The binder covered a patch of loops on an F5/8 type C domain-containing protein from Euteleostomi, where exposed tryptophan and phenylalanine rings lay beside acidic residues and arginines.

Target sequence: MEELFVSDLLTECPYHRPLGFEAGSVSPDQVTCSNQDQYTGWFSSWLPSKARLNSQGFGCAWLSKFQDSSQWLQIDLSEVMVVSGILTQGRCDADEWITKYSVQYRTDEKLNWIYYKDQTGNNRVFYGNSDRSSSVQNLLRPPIVARYIRILPLGWHTRIALRLELLLCMNKCM

Starting minibinder, 76 residues: QTLLERFMARQRRLRRRLLRVETLEQLEEVANELKALAKEVEENLPQEEIAKFTKGFERMDEIYMEKKAELEAREQ

Computed backbone of the complex, before any changes:
Amino acid sequence: MEELFVSDLLTECPYHRPLGFEAGSVSPDQVTCSNQDQYTGWFSSWLPSKARLNSQGFGCAWLSKFQDSSQWLQIDLSEVMVVSGILTQGRCDADEWITKYSVQYRTDEKLNWIYYKDQTGNNRVFYGNSDRSSSVQNLLRPPIVARYIRILPLGWHTRIALRLELLLCMNKCM
Amino acid sequence: QTLLERFMARQRRLRRRLLRVETLEQLEEVANELKALAKEVEENLPQEEIAKFTKGFERMDEIYMEKKAELEAREQ
């Protein structure tokens, strides 16, 4: 019985658990981006799968191919889940990060994307990072029911660079 | 001489070789040595020291792509 009935979750999320970007349990197949077919460099790939919170080395973030507001990073959660938070970091080896972003989600690839809204009905703008190393947490209140999530950068320092963790809303064992 | 200083000197030497490349074979030889250096840097230095190499490697990746296009055009 794993049916998520969300009447209480629409007002409050009792537990937050990481999806597994930091832990390395998110498969590379689950993370995609705009213009992904154009990642061809030999030194560092900066592929979507490199967007692991707190990772180190070279190529330790997703770096978008172009620097404009049409870029996105997409996560396939593999099944419908309740997402309650987003953590972002900049790039580990250069002073590059996103400063603002919006969020789209859907439960099925056949459906249109839904923007996460603010209280006025406009697309919610989340504030991101102001340095490369700090983790910034944005909780989703209410949490969202989704299989697919997109992070859509709206502002950045120098280039769009992102390390990421998602938080899942979990029911108490009760 | 510190490991950081040795790696930085090797990066500078490889940059000079990259700039002097005249054939596709020479280009790929330098690229392979650059990849090897990047791997050694990543495996042996703390993150704050690794970051000191990033701009240099990114610039050399750009030079590699420019040189490759030039050399491929000349050899056709």

All structures and binding effects were computed, and none was tested by experiment.

In the starting model, the binder's second and third helices met the target around Trp42 and Phe43, around Gly57 and Phe58, and from Arg91 to Asp93. Each candidate was built on and compared with the parent, the best design at that point.

## Candidate 1

Substitutions p.Leu4Glu in helix 1 and p.Lys55Tyr in helix 3 replaced residues that had no lasting contact with the target. With both, the predicted hold of the binder tightened, and this became the parent. Glu4 stayed out of the interface, while Tyr55 lay against target Ala94 and hydrogen-bonded to Glu96. The ring and its hydroxyl offered a plausible explanation, although neither substitution was tried alone.

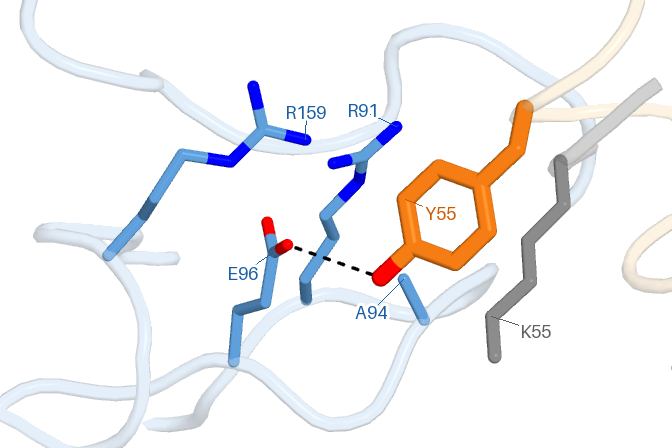
Substitution p.Lys55Tyr, old side chain gray and new one orange, with target Arg91, Ala94, Glu96 and Arg159 in blue. Only one of the repeated predictions is pictured each time, with dashes for its possible hydrogen bonds; the text follows the consensus of the predictions, so the two can differ.

## Candidate 2

In helix 3, p.Thr54Asn replaced a threonine that hydrogen-bonded to both the backbone and side chain of target Asp93. The Asn54 form was predicted to grip far less tightly and was dropped. No reliable bound arrangement emerged. Asparagine is also polar, but its amide probably could not reproduce the geometry of threonine's hydroxyl.

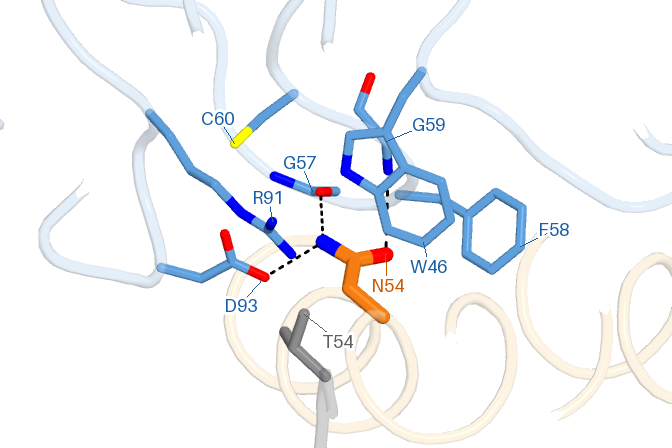
Substitution p.Thr54Asn with target Trp46, Phe58, Arg91 and Asp93.

## Candidate 3

Substitution p.Leu34Ala shortened a helix 2 side chain that rested on target Trp42. The variant showed a loss in computed affinity, and the parent stayed. Ala34 still touched Trp42, and binder Thr54 gained contact with target Trp46, but a methyl group presumably buried less of the Trp42 ring than leucine had.

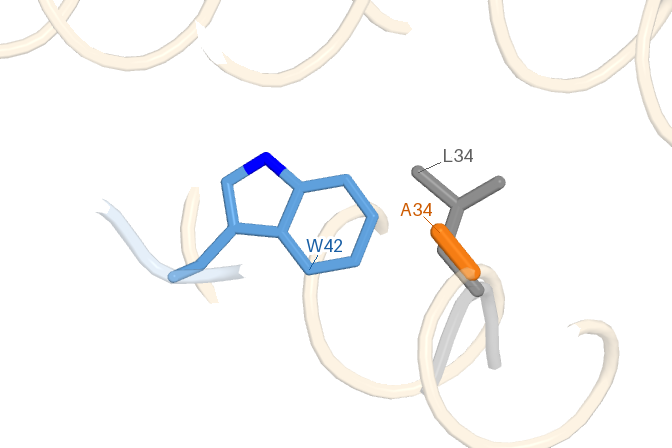
Substitution p.Leu34Ala beside target Trp42.

## Candidate 4

This candidate combined p.Ala31Gln in helix 2 with p.Phe57Trp in helix 3. Ala31 had touched target Trp42, and Phe57 had sat among target Trp42, Phe43 and Phe58. With the pair, the modelled hold loosened greatly, and neither was kept. The binder could not be placed with confidence. Tryptophan may have overfilled the aromatic cluster, though this comparison did not separate the substitutions.

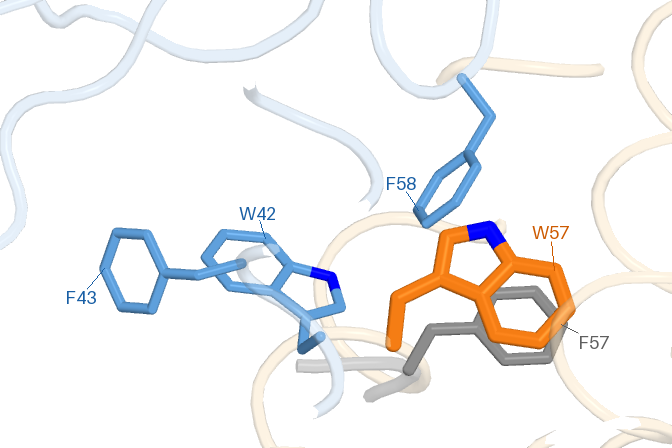
Substitution p.Phe57Trp among target Trp42, Phe43 and Phe58.

## Candidate 5

Substitutions p.Val41Glu and p.Glu58Trp came together. Val41 in helix 2 had contacted target Phe58, while Glu58 in helix 3 had lain against target Phe43 and Trp46 and formed salt bridges with Arg91 and Arg159. This form was expected to grip much less tightly and was discarded. Its position on the target was uncertain. A charge beside a nonpolar ring, the removal of the arginines' acidic partner, or both could have been responsible.

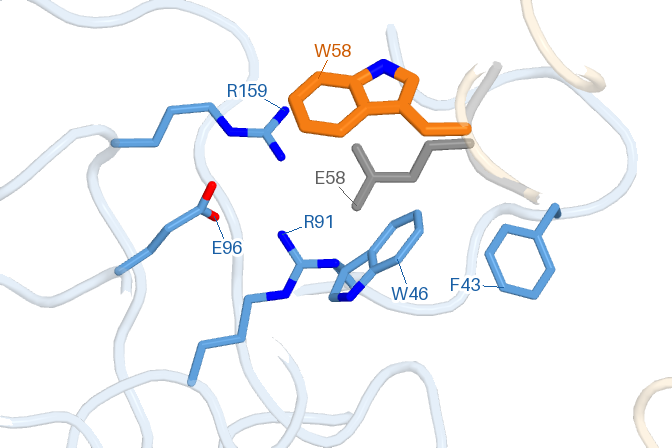
Substitution p.Glu58Trp overlaid on the parent's pose, with target Phe43, Trp46, Arg91 and Arg159.

## Candidate 6

Both p.Ile50Arg and p.Asp61Leu fell in helix 3. Ile50 had covered target Gly57 and Phe58, and Asp61 had nestled against target Gly41 to Phe43, hydrogen-bonding to that loop's backbone and to Trp42. The calculation returned a large loss in affinity, so the parent was retained. No dependable complex was obtained. Leucine's side chain cannot hydrogen-bond, and arginine brought charge to a nonpolar contact, so either might have hurt.

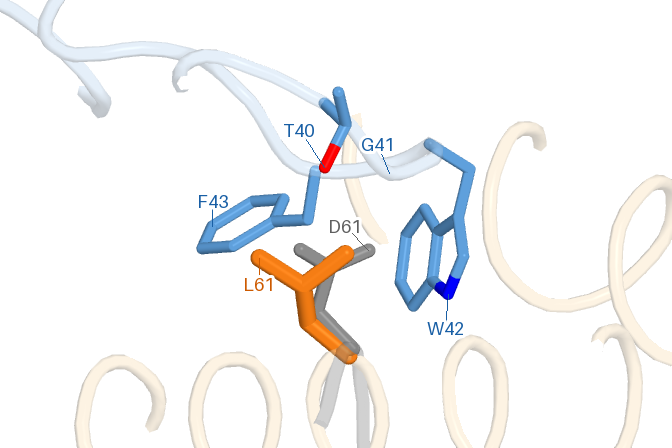
Substitution p.Asp61Leu overlaid on the parent's pose, with target Thr40 to Phe43.

## Candidate 7

Substitutions p.Ile50Trp and p.Thr54Gln enlarged residues a helical turn apart, the first touching target Gly57 and Phe58, the second bonded to target Asp93. With these, the predicted hold loosened sharply, and both were dropped. The model gave no trustworthy placement. As in candidate 2, an amide had replaced the threonine hydroxyl, a possible cause, but crowding by tryptophan could not be excluded.

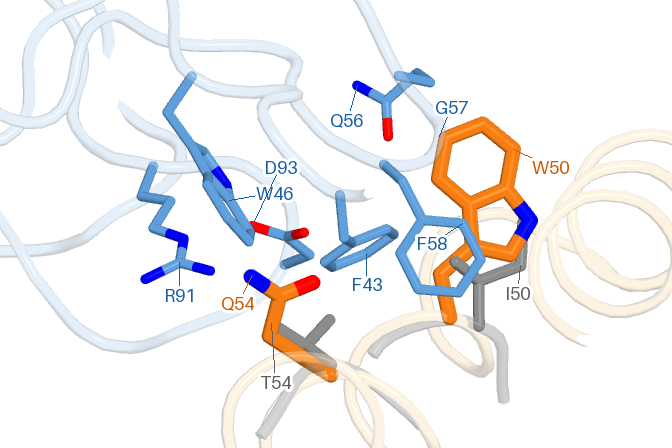
Substitutions p.Ile50Trp and p.Thr54Gln overlaid on the parent's pose, with target Gly57, Phe58 and Asp93.

## Candidate 8

Substitution p.Ala31Leu enlarged the helix 2 alanine that touched target Trp42. The Leu31 form was predicted to grip more tightly and became the parent. Leu31 kept the Trp42 contact, which binder Ala38 gained and binder Tyr64 lost. Binder Asp61 added hydrogen bonds to the backbone and side chain of target Ser44. The longer side chain may have changed how the helices sat on this loop.

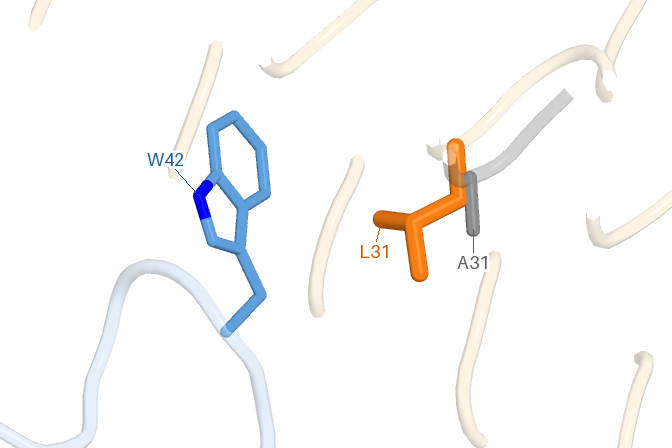
Substitution p.Ala31Leu beside target Trp42.

## Candidate 9

Here p.Leu31Lys, beside target Trp42, accompanied p.Gln47Ala in helix 3. Gln47 had touched target Gln56 and Cys92 and hydrogen-bonded to the backbones of Gly57 and Cys92. The variant showed a large loss in predicted affinity and was set aside. Lys31 still reached Trp42, but Ala47 only grazed Gln56, and the contacts gained in candidate 8 disappeared. Losing glutamine's bridge between target loops was a likely cost, though lysine may have contributed.

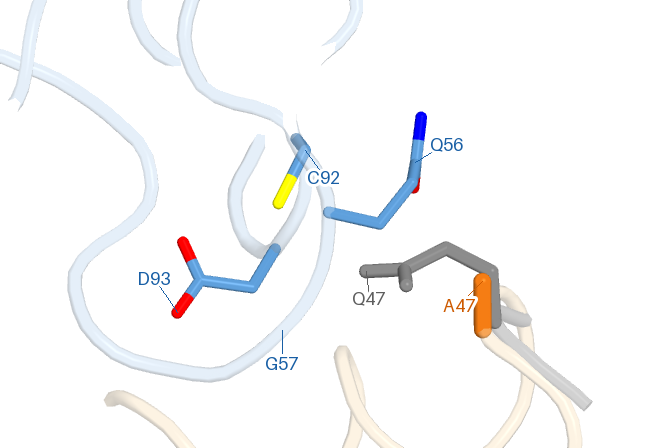
Substitution p.Gln47Ala with target Gln56, Gly57, Cys92 and Asp93.

## Candidate 10

Substitutions p.Leu31Val and p.Ile50Ala trimmed one side chain resting on target Trp42 and another on target Gly57 and Phe58. With both, the computed hold loosened greatly, and the parent stood. Val31 maintained contact with Trp42, whereas Ala50 scarcely reached Phe58, and binder Thr54 lost its bond to the backbone of target Asp93. A gap at position 50 seemed plausible, but its effect was not isolated.

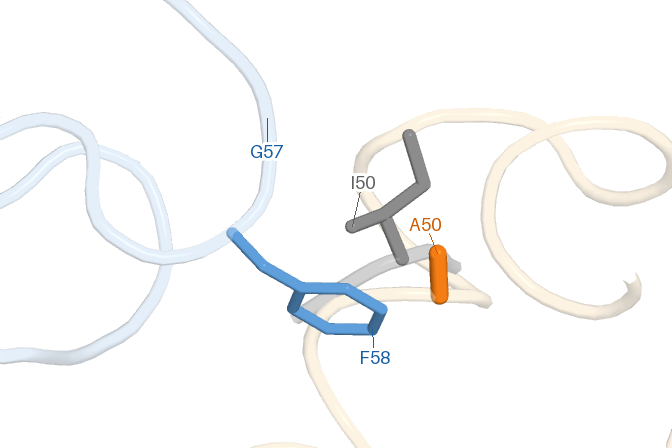
Substitution p.Ile50Ala with target Gly57 and Phe58.

## Candidate 11

In helix 3, p.Ala51Ser altered a contact with target Asp93, and p.Asp61Glu lengthened the aspartate bonded to the backbone of target Trp42, Phe43 and Ser44. This form was modelled as gripping far less tightly and was not kept. Its bound arrangement remained unresolved. Glutamate preserved the charge but perhaps carried it past the backbone amides; serine's share was unknown.

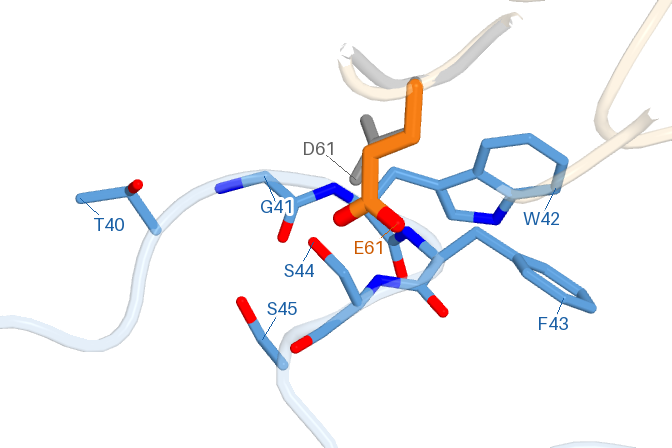
Substitution p.Asp61Glu overlaid on the parent's pose, with target Thr40 to Ser45.

## Candidate 12

Substitutions p.Leu34Met and p.Ile50Tyr replaced branched side chains, the first against target Trp42 and the second against target Gly57 and Phe58. The result was a loss in predicted affinity, leaving the parent in place. Both new residues kept those partners, but binder Glu42, Ala51 and Met65 lost contact with target Gly57, Asp93 and Thr40, respectively. The altered shapes may have disturbed the surrounding fit.

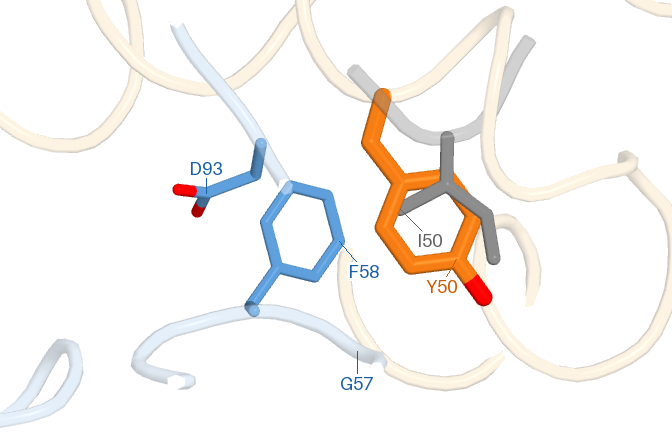
Substitution p.Ile50Tyr with target Gly57, Phe58 and Asp93.

## Candidate 13

Substitution p.Asp61Tyr alone replaced the aspartate hydrogen-bonded along target Trp42 to Ser44. With it, the expected hold loosened drastically, and it was discarded. No convincing complex was found. The bulky ring probably could neither fit against the loop nor accept its hydrogen bonds as a compact carboxylate had.

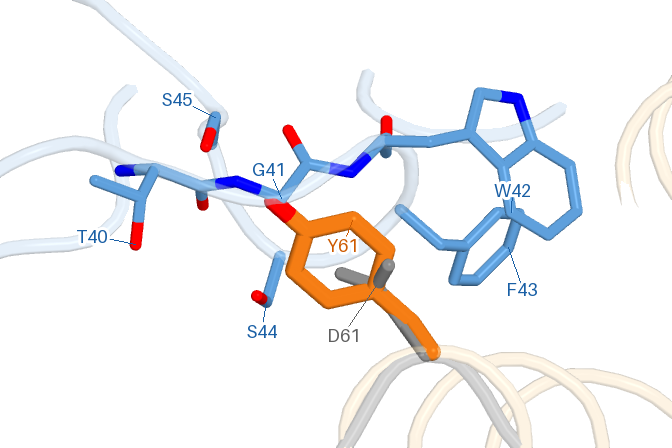
Substitution p.Asp61Tyr overlaid on the parent's pose, with target Thr40 to Ser45.

## Candidate 14

Helix 2 received p.Leu31Pro and p.Ala38Gln. Both old residues had touched target Trp42, and Ala38 also met target Phe58. This form was predicted to grip less tightly and was dropped. Pro31 stayed on Trp42, Gln38 kept only Phe58, and binder Phe57 and Asp61 lost their links to target Phe43 and Ser44, respectively. Proline may have strained the helix, or glutamine may have crowded the rings.

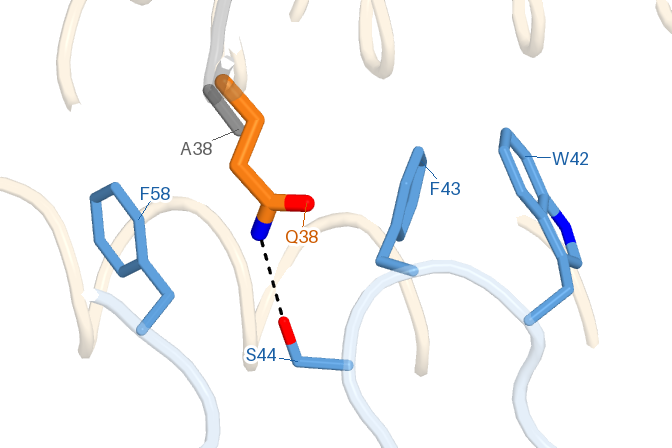
Substitution p.Ala38Gln with target Trp42, Phe43, Ser44 and Phe58.

## Candidate 15

Substitution p.Asp61Gly removed the side chain that engaged target Gly41 to Ser44. The variant showed a loss in computed affinity and was not carried forward. Gly61 merely brushed Trp42, the hydrogen bonds vanished, and binder Ala38 and Met65 parted from target Trp42 and Thr40. The penalty was smaller than with tyrosine, suggesting that an empty space here was easier to accommodate than excess bulk.

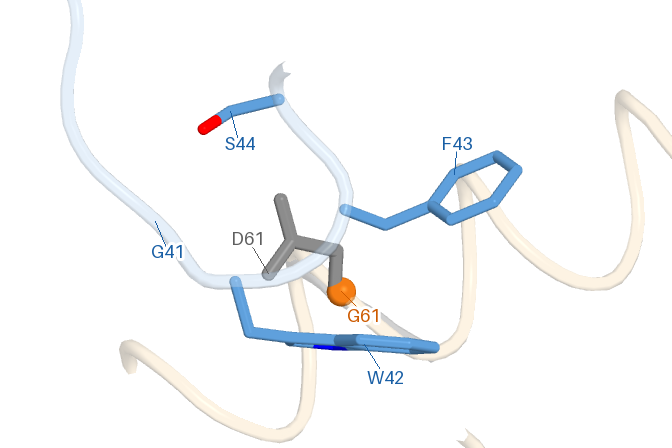
Substitution p.Asp61Gly with target Gly41 to Ser44.

## Candidate 16

Substitutions p.Gln26Glu and p.Leu31Gln both lay in helix 2. Gln26 had made no persistent contact, while Leu31 had rested on target Trp42. With the pair, the predicted hold tightened, and both were kept. Glu26 remained outside the interface, Gln31 only skimmed Trp42, and binder Asp61 lost its bonds to target Ser44. The contacts did not explain the gain. Tolerance of Gln31 here did, however, point toward p.Phe57Trp as the likelier problem in candidate 4.

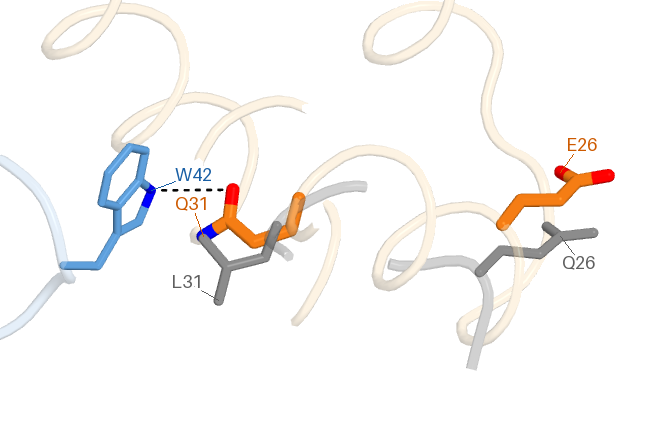
Substitutions p.Leu31Gln and p.Gln26Glu, with target Trp42.

## The resulting design and the target's preferences

Candidate 16 was the best overall and was predicted to bind far better than the start, with a confidently modelled interface. Relative to the start, it carried p.Leu4Glu, p.Gln26Glu, p.Ala31Gln and p.Lys55Tyr.

Final sequence: QTLEERFMARQRRLRRRLLRVETLEELEEVQNELKALAKEVEENLPQEEIAKFTYGFERMDEIYMEKKAELEAREQ

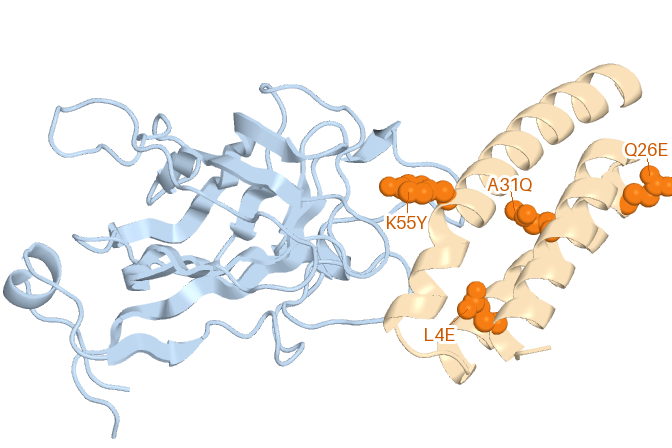
The whole final complex, target pale blue and binder pale orange, with side chains that differ from the start as orange spheres.

The predictions favored closely fitted nonpolar cover for the target's aromatic rings: binder Leu34 on Trp42, Val41 and Ile50 on Phe58, and both Phe57 and the small Ala38 touching the two rings. Binder position 31 was more permissive, with leucine and glutamine each appearing in an improved design.

They also favored polar side chains of particular reach: binder Asp61 at the backbone of target Trp42 and Phe43, Thr54 at target Asp93, and Gln47 between target Gly57 and Cys92. The best model further paired the acidic binder Glu58 with target Arg159, and binder Tyr55 with target Ala94 and Glu96.

Among these interface preferences, single substitutions supported Leu34, Thr54 and Asp61, while the rest were inferred from paired changes and contacts. On that evidence, the predictions favored avoiding alanine at binder positions 34, 47 and 50, charge at 41 or 50, larger rings at 50, 57 or 58, amides at 54, and every replacement tried for Asp61.